A minibinder against a DUF1735 domain-containing protein from Hymenobacter

The binder covered a surface of the Hymenobacter DUF1735 domain-containing protein built around an exposed strand, with a glycine-rich loop on one side and, on the other, a short helix and a loop bearing arginine and proline. None of the binders described here was made or assayed, and their structures and binding effects are all predictions.

Target sequence: MRTLFYSLRLAGLLAVAAGAVSSCLNPPDYSTTPSIDNAQLTSTRLGTGGARRDSMVVSVTYQDGNGDLGLSDADIAGPFASNPKNYFLQPQLKNATTGVFADFTTSTIPLGQYNGRYPRITADGTKEAPVKGTLQYGQAFLLGSPFRPGQEVRFVVSIQDRALNRSNVVTTNSIIIP

Starting binder, 69 residues: QDRIFYNEKQVLKEHEALLKKFLRDGNEEDAEEAIEMIREAMKNHELLKSIRKALDKIMRKLIRALAQQ

A model of the two together, with the target as the first chain:
Amino acid sequence: MRTLFYSLRLAGLLAVAAGAVSSCLNPPDYSTTPSIDNAQLTSTRLGTGGARRDSMVVSVTYQDGNGDLGLSDADIAGPFASNPKNYFLQPQLKNATTGVFADFTTSTIPLGQYNGRYPRITADGTKEAPVKGTLQYGQAFLLGSPFRPGQEVRFVVSIQDRALNRSNVVTTNSIIIP
Amino acid sequence: QDRIFYNEKQVLKEHEALLKKFLRDGNEEDAEEAIEMIREAMKNHELLKSIRKALDKIMRKLIRALAQQ
């Protein structure tokens, strides 16, 4: 009787301990992989004469469980010298004949031409913590370089954290080049 | 804050194109606007040091070329 009670209680403790160990070994990973949504494209024509340009801004809402977003100048000069890009941006044009969007490339503009870097979005020395917010990323295009009037443009976007985790991919609305 | 970050290599490429255009056609209004665009871009304190240095060099070339007209 006494030995059976110890054996049953010991088995119960091992089952509880095993469950606890499993929970500790497999925590939710949502805190280490960034996610983005709500991708929006705006374009504003600026300047005069030969300096006229379309200032295109992509806005995404981001969430990241540990706040390791962005690369500083020191990051690029040191541990990230071989991985200096964390913002992946691919323009797509609508094919006027098929109505289907395809990745924009030319003989001089390969895939990845518009990938870049966004800086650290939290203060240096900030402890690991969940972050959310809006990341706005822009570039200007001189008229006709590379986009031409009447073309319909959208962007495919993803970001990367300092652990090299890639976000999901989102696509913006399109705009017509004026 | 609704801060916009900019694609630094694209900014540099565009200003290089404006410098080349000015050296070819001498359009002073375009050159003056290109200088102002660089000054605005250089207000970004998060700008990579290498890109800041390259933009400053373009701006100095634009200013020198304007003074020689």

In the starting model, the binder's N-terminal segment lay along the target strand, its Phe5 and Asn7 forming backbone hydrogen bonds with target Gln136 and Gly138. The first helix continued toward target Leu142, the second faced target residues 47 to 53, and the region leading into the third met target Asp73, Ile76 and Arg117. Each variant was made from the best design so far, and every replacement was in the binder.

The first variant was Glu14Gln/Glu29Gln/Glu33Met. Glu14 had hydrogen-bonded to the backbone of target Phe141, Glu29 had grazed target Thr48, and Glu33 had bonded to Thr48 and formed a salt bridge with target Arg53. The modelled interface deteriorated sharply. Gln14 rested on target Leu142 and Met33 only on target Ala51, while Gln29 remained peripheral. Losing hydrogen bonds on two helices at once was the likely cost.

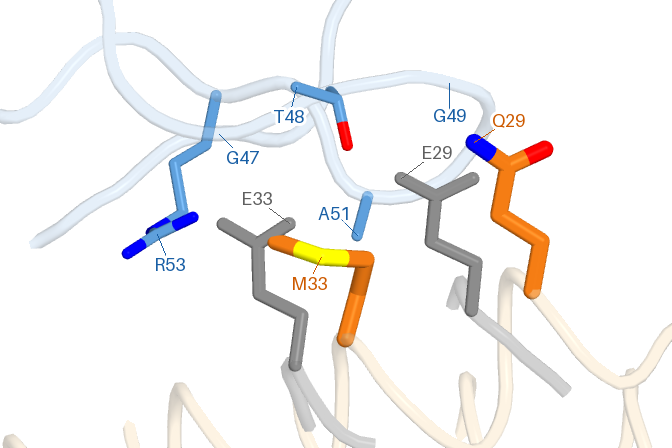
Glu33Met and Glu29Gln near target Thr48, Ala51 and Arg53, with old side chains in gray, new ones in orange and target residues in blue. The close-ups each come from a single predicted structure, whose polar contacts are dashed; the text follows the consensus of the predictions, so the two can differ.

Asp2Pro/Lys21Arg changed a residue whose backbone bonded to target Gln136 and a lysine that just reached target Gly50. The pair was predicted to be harmless, but offered no advantage and was not kept. Pro2 preserved the backbone bond, and Arg21 added one to the Gly50 backbone, perhaps too exposed to matter much.

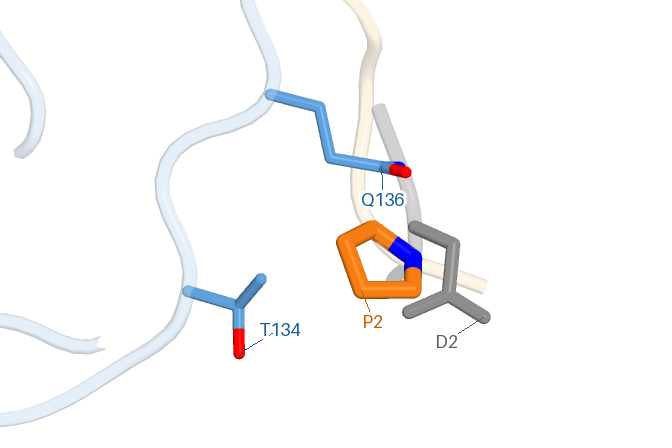
Asp2Pro beside target Thr134 and Gln136.

In Arg3Met/Glu8Leu, the arginine had only brushed target Gln136, whereas the glutamate had formed a salt bridge with target Arg117. The variant came out far behind in the prediction and could not be placed reliably on the target. Leucine cannot pair with a positive charge, making the lost bridge a plausible cause, although neither replacement was tried alone.

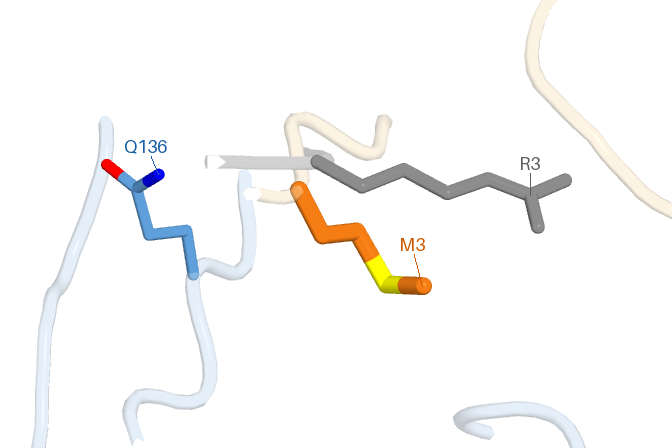
Arg3Met near target Gln136, with the variant laid onto the earlier design's pose.

Phe5Tyr/Lys49Pro altered the ring lying against target Pro119, Leu135 and Tyr137, and a lysine that held target Asp73 through both charge and backbone. The combination was expected to reduce affinity. Tyr5 kept the ring's contacts, but Pro49 scarcely reached Asp73. Proline has neither a charge nor an amide hydrogen, which may explain the result, though the added hydroxyl could also have carried a cost.

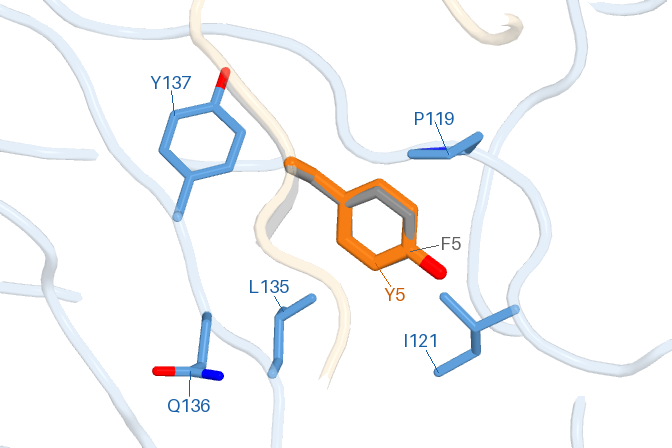
Phe5Tyr among target Pro119, Ile121, Leu135 and Tyr137.

Lys21Arg/Glu33Gln/Met37Phe involved the lysine near target Gly50, the glutamate bonded to target Thr48 and Arg53, and a methionine resting on Arg53. The modelled interface improved, and this became the best design so far. Arg21 bonded to the Gly50 backbone, Gln33 kept a bond to the Thr48 backbone without the salt bridge, and Phe37 spread across target Leu46, Gly47 and Arg53. The broad ring probably covered this patch better than methionine had, but its share cannot be separated from the others.

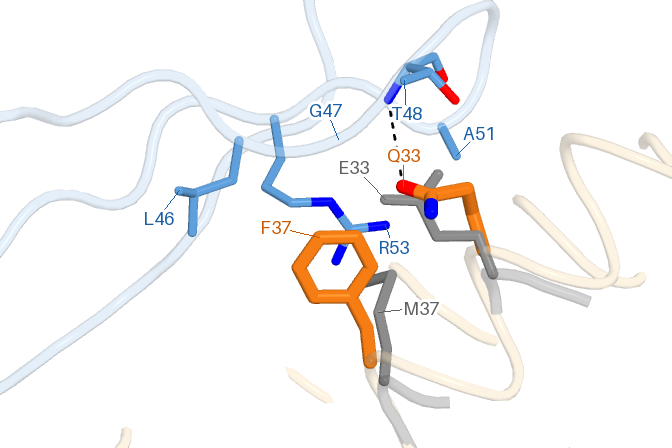
Glu33Gln and Met37Phe against target Leu46, Gly47, Thr48 and Arg53.

Next came Phe5Gly/Glu8Asp/Asp30Glu, affecting the ring on the target strand, the partner of target Arg117, and an aspartate bonded to the backbone of target Gly50. It was predicted to destabilize the complex severely, and no dependable binding arrangement emerged. Glycine removes side-chain packing and loosens the backbone, while the two acid exchanges preserve charge but alter reach; any of these could have contributed.

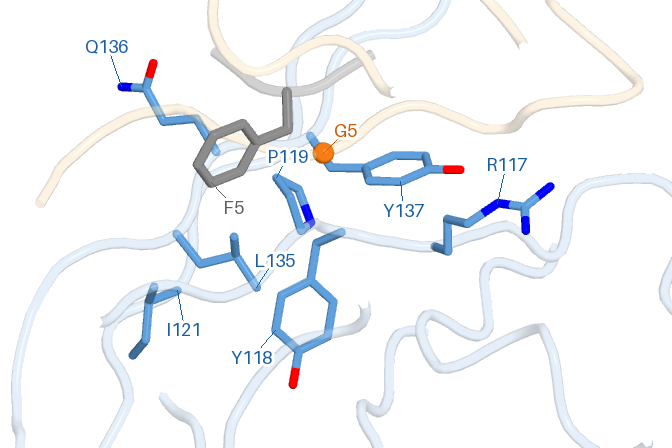
Phe5Gly in the site lined by target Pro119, Leu135 and Tyr137.

Before Asp2Tyr/Ile4Leu/Lys49Arg, Asp2 lay at the edge of target Gln136, Ile4 sat against target Val57 and Gln136, and Lys49 touched target Asp73. The prediction was essentially unchanged, and the variant was set aside. Tyr2 leaned on target Thr134 and Gln136, Leu4 reproduced the isoleucine contacts, and Arg49 formed a salt bridge with Asp73. The latter two conserved the original chemistry, which probably explains the tolerance.

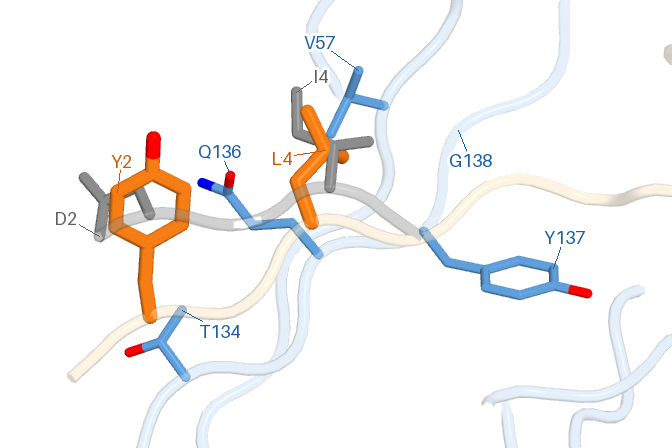
Ile4Leu and Asp2Tyr near target Val57, Thr134 and Gln136.

Phe5Val/His15Phe/Phe37Ile exchanged the rings lying on target Pro119 and Leu46, along with a histidine that skimmed target Arg53. This variant came out behind in the prediction. Val5 retained the strand bonds and nonpolar neighbours, adding target Tyr118, but Phe15 found no lasting partner and Ile37 touched only Arg53. Reduced coverage of target Leu46 and Gly47 was one likely cost.

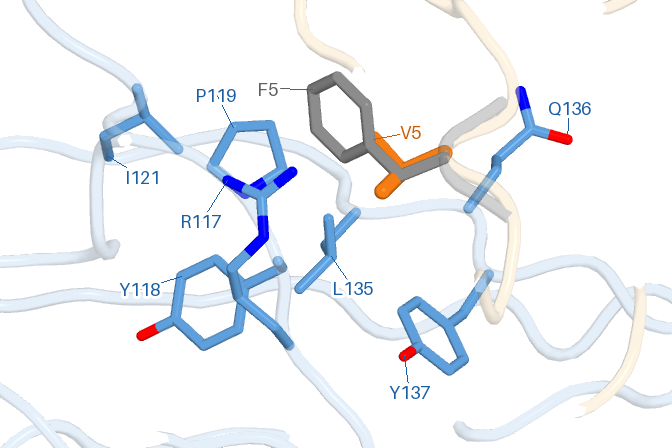
Phe5Val beside target Tyr118, Pro119, Leu135 and Tyr137.

Gln10Glu/Lys49Glu introduced two acids. Gln10 had lain against target Tyr114 and Phe141 while bonding to the backbone of target Ala140, and Lys49 had contacted target Asp73. The pair was predicted to be harmful. Glu10 bonded to target Gln113 instead, Glu49 left the interface, and binder Asn7 lost its strand bond to Gly138. Glutamate cannot donate a hydrogen bond as glutamine does, and at position 49 it was probably repelled by Asp73.

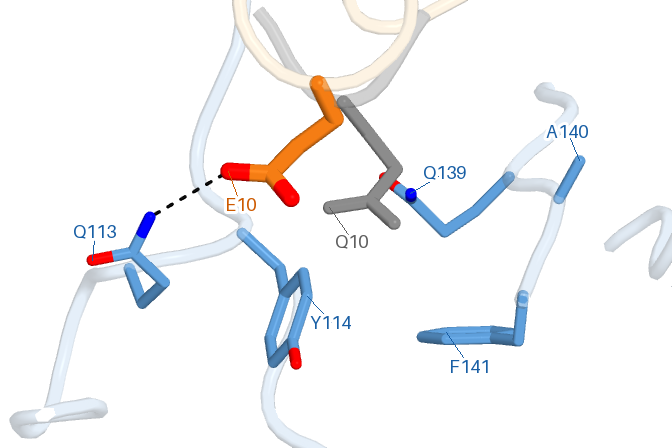
Gln10Glu among target Gln113, Tyr114, Ala140 and Phe141.

In Lys13His/Asp30Leu/Glu46Pro, Lys13 had been marginal to target Gln113 and Tyr114, Asp30 had bonded to target Gly50, and Glu46 had touched target Pro119 while its backbone bonded to target Arg117. A large loss of affinity was predicted. The binder's position was too uncertain to read contacts from, but leucine cannot make the aspartate's hydrogen bond, and proline may have distorted the binder loop.

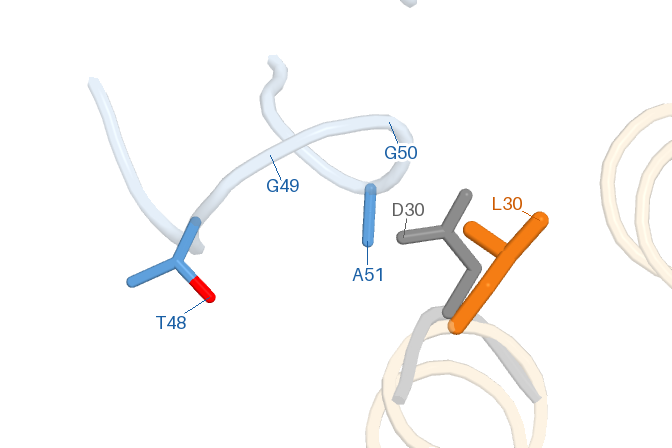
Asp30Leu beside the target loop from Thr48 to Ala51.

Ile4Gln/Lys9Gln/Lys13Gln replaced the isoleucine on target Val57 and two lysines with little or no target contact. The modelled interface deteriorated greatly. Gln4 no longer reached Val57, and the other new glutamines stayed peripheral. Although binder Gln1 gained contacts, Asn7 and Gln10 lost their bonds to target Gly138 and Ala140. A nonpolar residue at position 4 may help seat the whole segment.

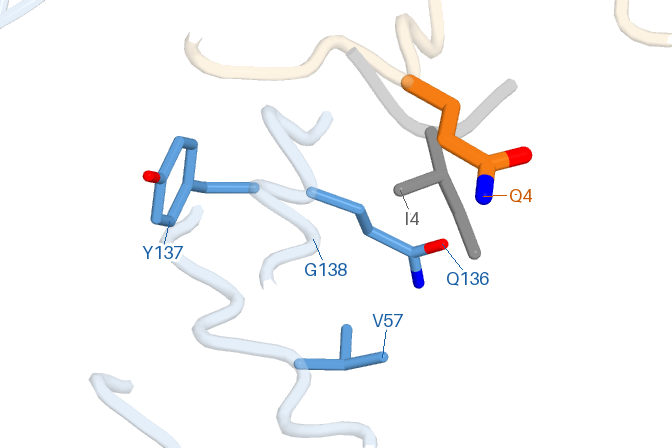
Ile4Gln near target Val57 and Gln136.

Tyr6Lys/Lys49Gly changed a ring lying over target Gly138 and the lysine at target Asp73. It fell far behind in the prediction. Lys6 still touched Gly138, but Gly49 made no sustained contact, and binder Leu48 came away from target Ile76. A flat ring probably covers a glycine better than lysine can, and Gly49 may have loosened the start of the third helix.

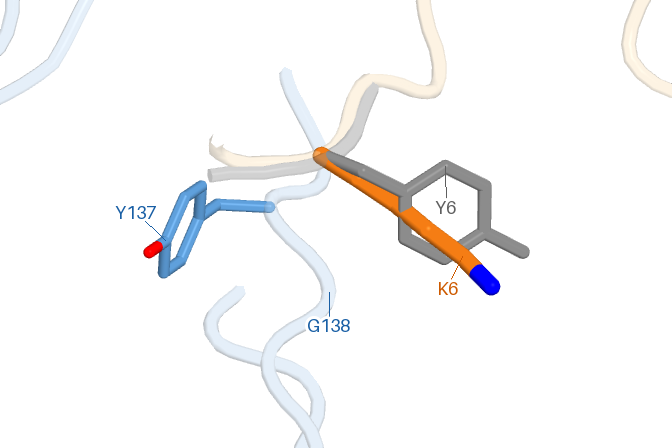
Tyr6Lys over target Tyr137 and Gly138.

Glu8Lys/Glu29Gln/Phe37Asn altered the partner of target Arg117, a glutamate at the fringe of target Thr48, and the ring on target Leu46, Gly47 and Arg53. The set was predicted to be very harmful, leaving no trustworthy model of the complex. Placing a positive charge opposite Arg117 and a small polar group where the ring had been were both plausible causes.

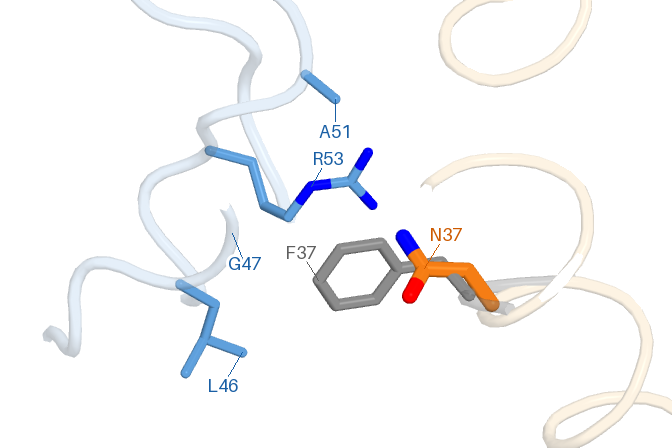
Phe37Asn near target Leu46, Gly47 and Arg53, with the variant laid onto the earlier design's pose.

With Asp2Pro/Glu14Val, the outgoing residues were an aspartate just touching target Gln136 and a glutamate that contacted target Ala140 and Leu142, bonding to the latter's backbone. The pair was expected to enhance affinity and became the best design so far. Pro2 rested on target Thr134 and made a backbone bond to Gln136, while Val14 lay against Leu142. Since Pro2 had earlier appeared in a neutral variant, a nonpolar partner for Leu142 is an attractive explanation, though an unproven one.

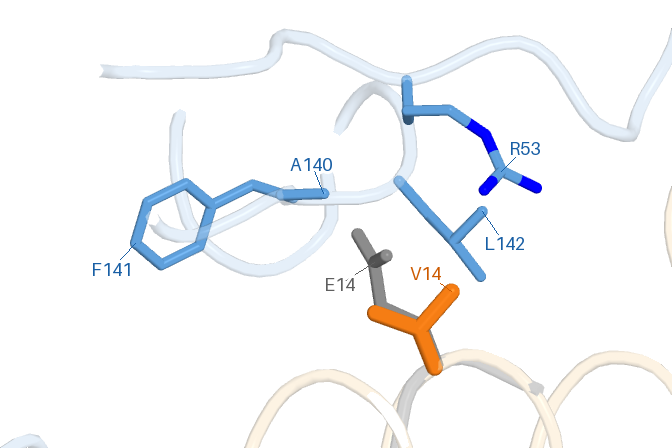
Glu14Val beside target Ala140, Phe141 and Leu142.

Asp30Leu/Gln33Glu/Leu48Lys changed the residues bonded to target Gly50 and Thr48, plus a leucine nestled among target Asp73, Ile76 and Arg117. It was predicted to destabilize the complex strongly. Glu33 kept the glutamine's contacts, but Leu30 lay on the loop without a hydrogen bond, Lys48 touched only Ile76, and binder Phe37 slipped off Leu46 and Gly47. The missing bond and a positive charge near Arg117 were the likelier causes.

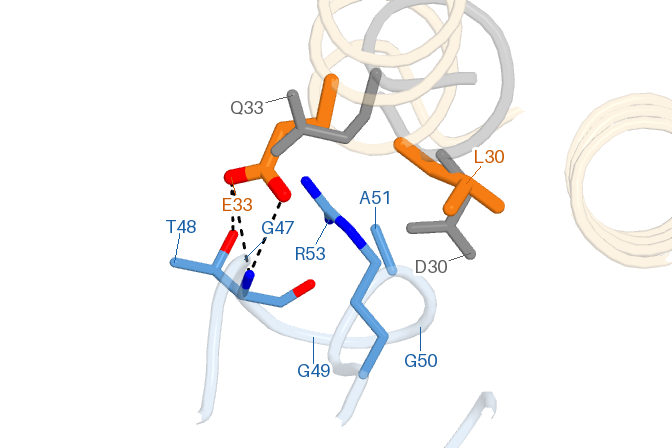
Gln33Glu and Asp30Leu along target Gly47 to Ala51 and Arg53.

Pro2Asp/Lys9Gln/Glu32Lys replaced the proline on target Thr134, a lysine close to the like-charged target Lys85, and a glutamate outside the interface. Predicted affinity stayed about level, and the variant was not adopted. Asp2 kept the backbone bond to target Gln136, and neither Gln9 nor Lys32 engaged the target, suggesting that these side chains mattered little.

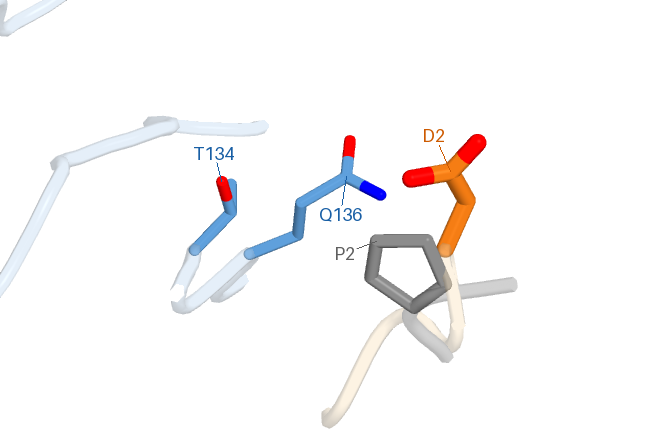
Pro2Asp beside target Thr134 and Gln136.

Phe5Met/Asp30Gln/Leu48Gln altered the ring on target Pro119, Leu135 and Tyr137, the aspartate at target Gly50, and the leucine on target Ile76. The modelled interface deteriorated markedly. Met5 kept the strand bonds but lay only against Pro119, Gln30 lost contact, and Gln48 traded its packing for a hydrogen bond to target Arg117. Three separate anchors seem to have weakened together.

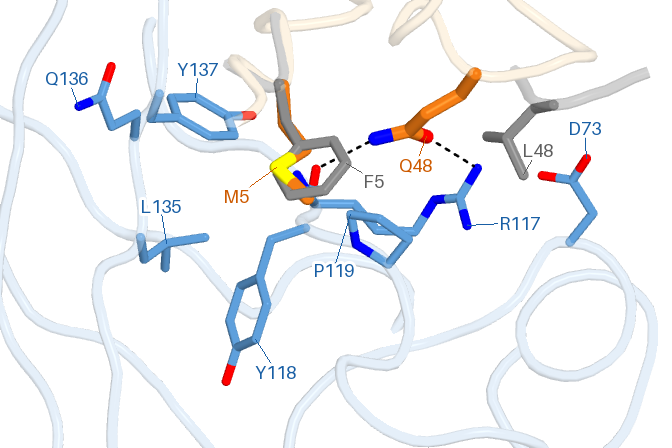
Phe5Met and Leu48Gln near target Asp73, Arg117, Pro119, Leu135 and Tyr137.

The best design overall carried Asp2Pro/Glu14Val/Lys21Arg/Glu33Gln/Met37Phe. It came out ahead of the starting binder in the prediction, with a confidently modelled interface.

Final binder: QPRIFYNEKQVLKVHEALLKRFLRDGNEEDAEQAIEFIREAMKNHELLKSIRKALDKIMRKLIRALAQQ

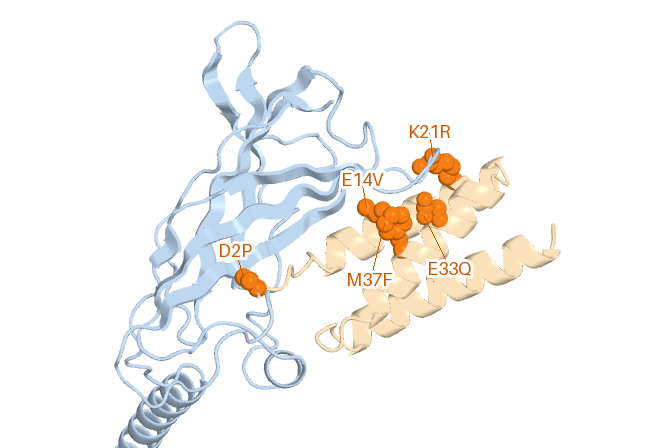
The final complex, with the target in pale blue, the binder in pale orange and the side chains that differ from the start as orange spheres.

The predictions favor a binder that pairs its backbone with target Gln136 and Gly138, supported by isoleucine or leucine at position 4, phenylalanine at 5 and tyrosine at 6. On the first helix they favor Glu8 opposite target Arg117, Gln10 bonding to target Ala140, and a small nonpolar residue such as Val14 against target Leu142. Around the glycine-rich target loop they favor a short acid at 30, a hydrogen-bonding glutamine or glutamate at 33, and an aromatic ring at 37. Near target Asp73 and Ile76 they favor leucine at 48 and lysine or arginine at 49. Binder positions 2, 9 and 32 appeared tolerant.

Because replacements always came in groups, these preferences are inferences. Taken together, the predictions argue against shrinking the nonpolar anchors or making them polar, placing like charges opposite target Arg117 or Asp73, removing hydrogen-bond partners of the glycine-rich loop, and putting proline or glycine around the start of the third helix.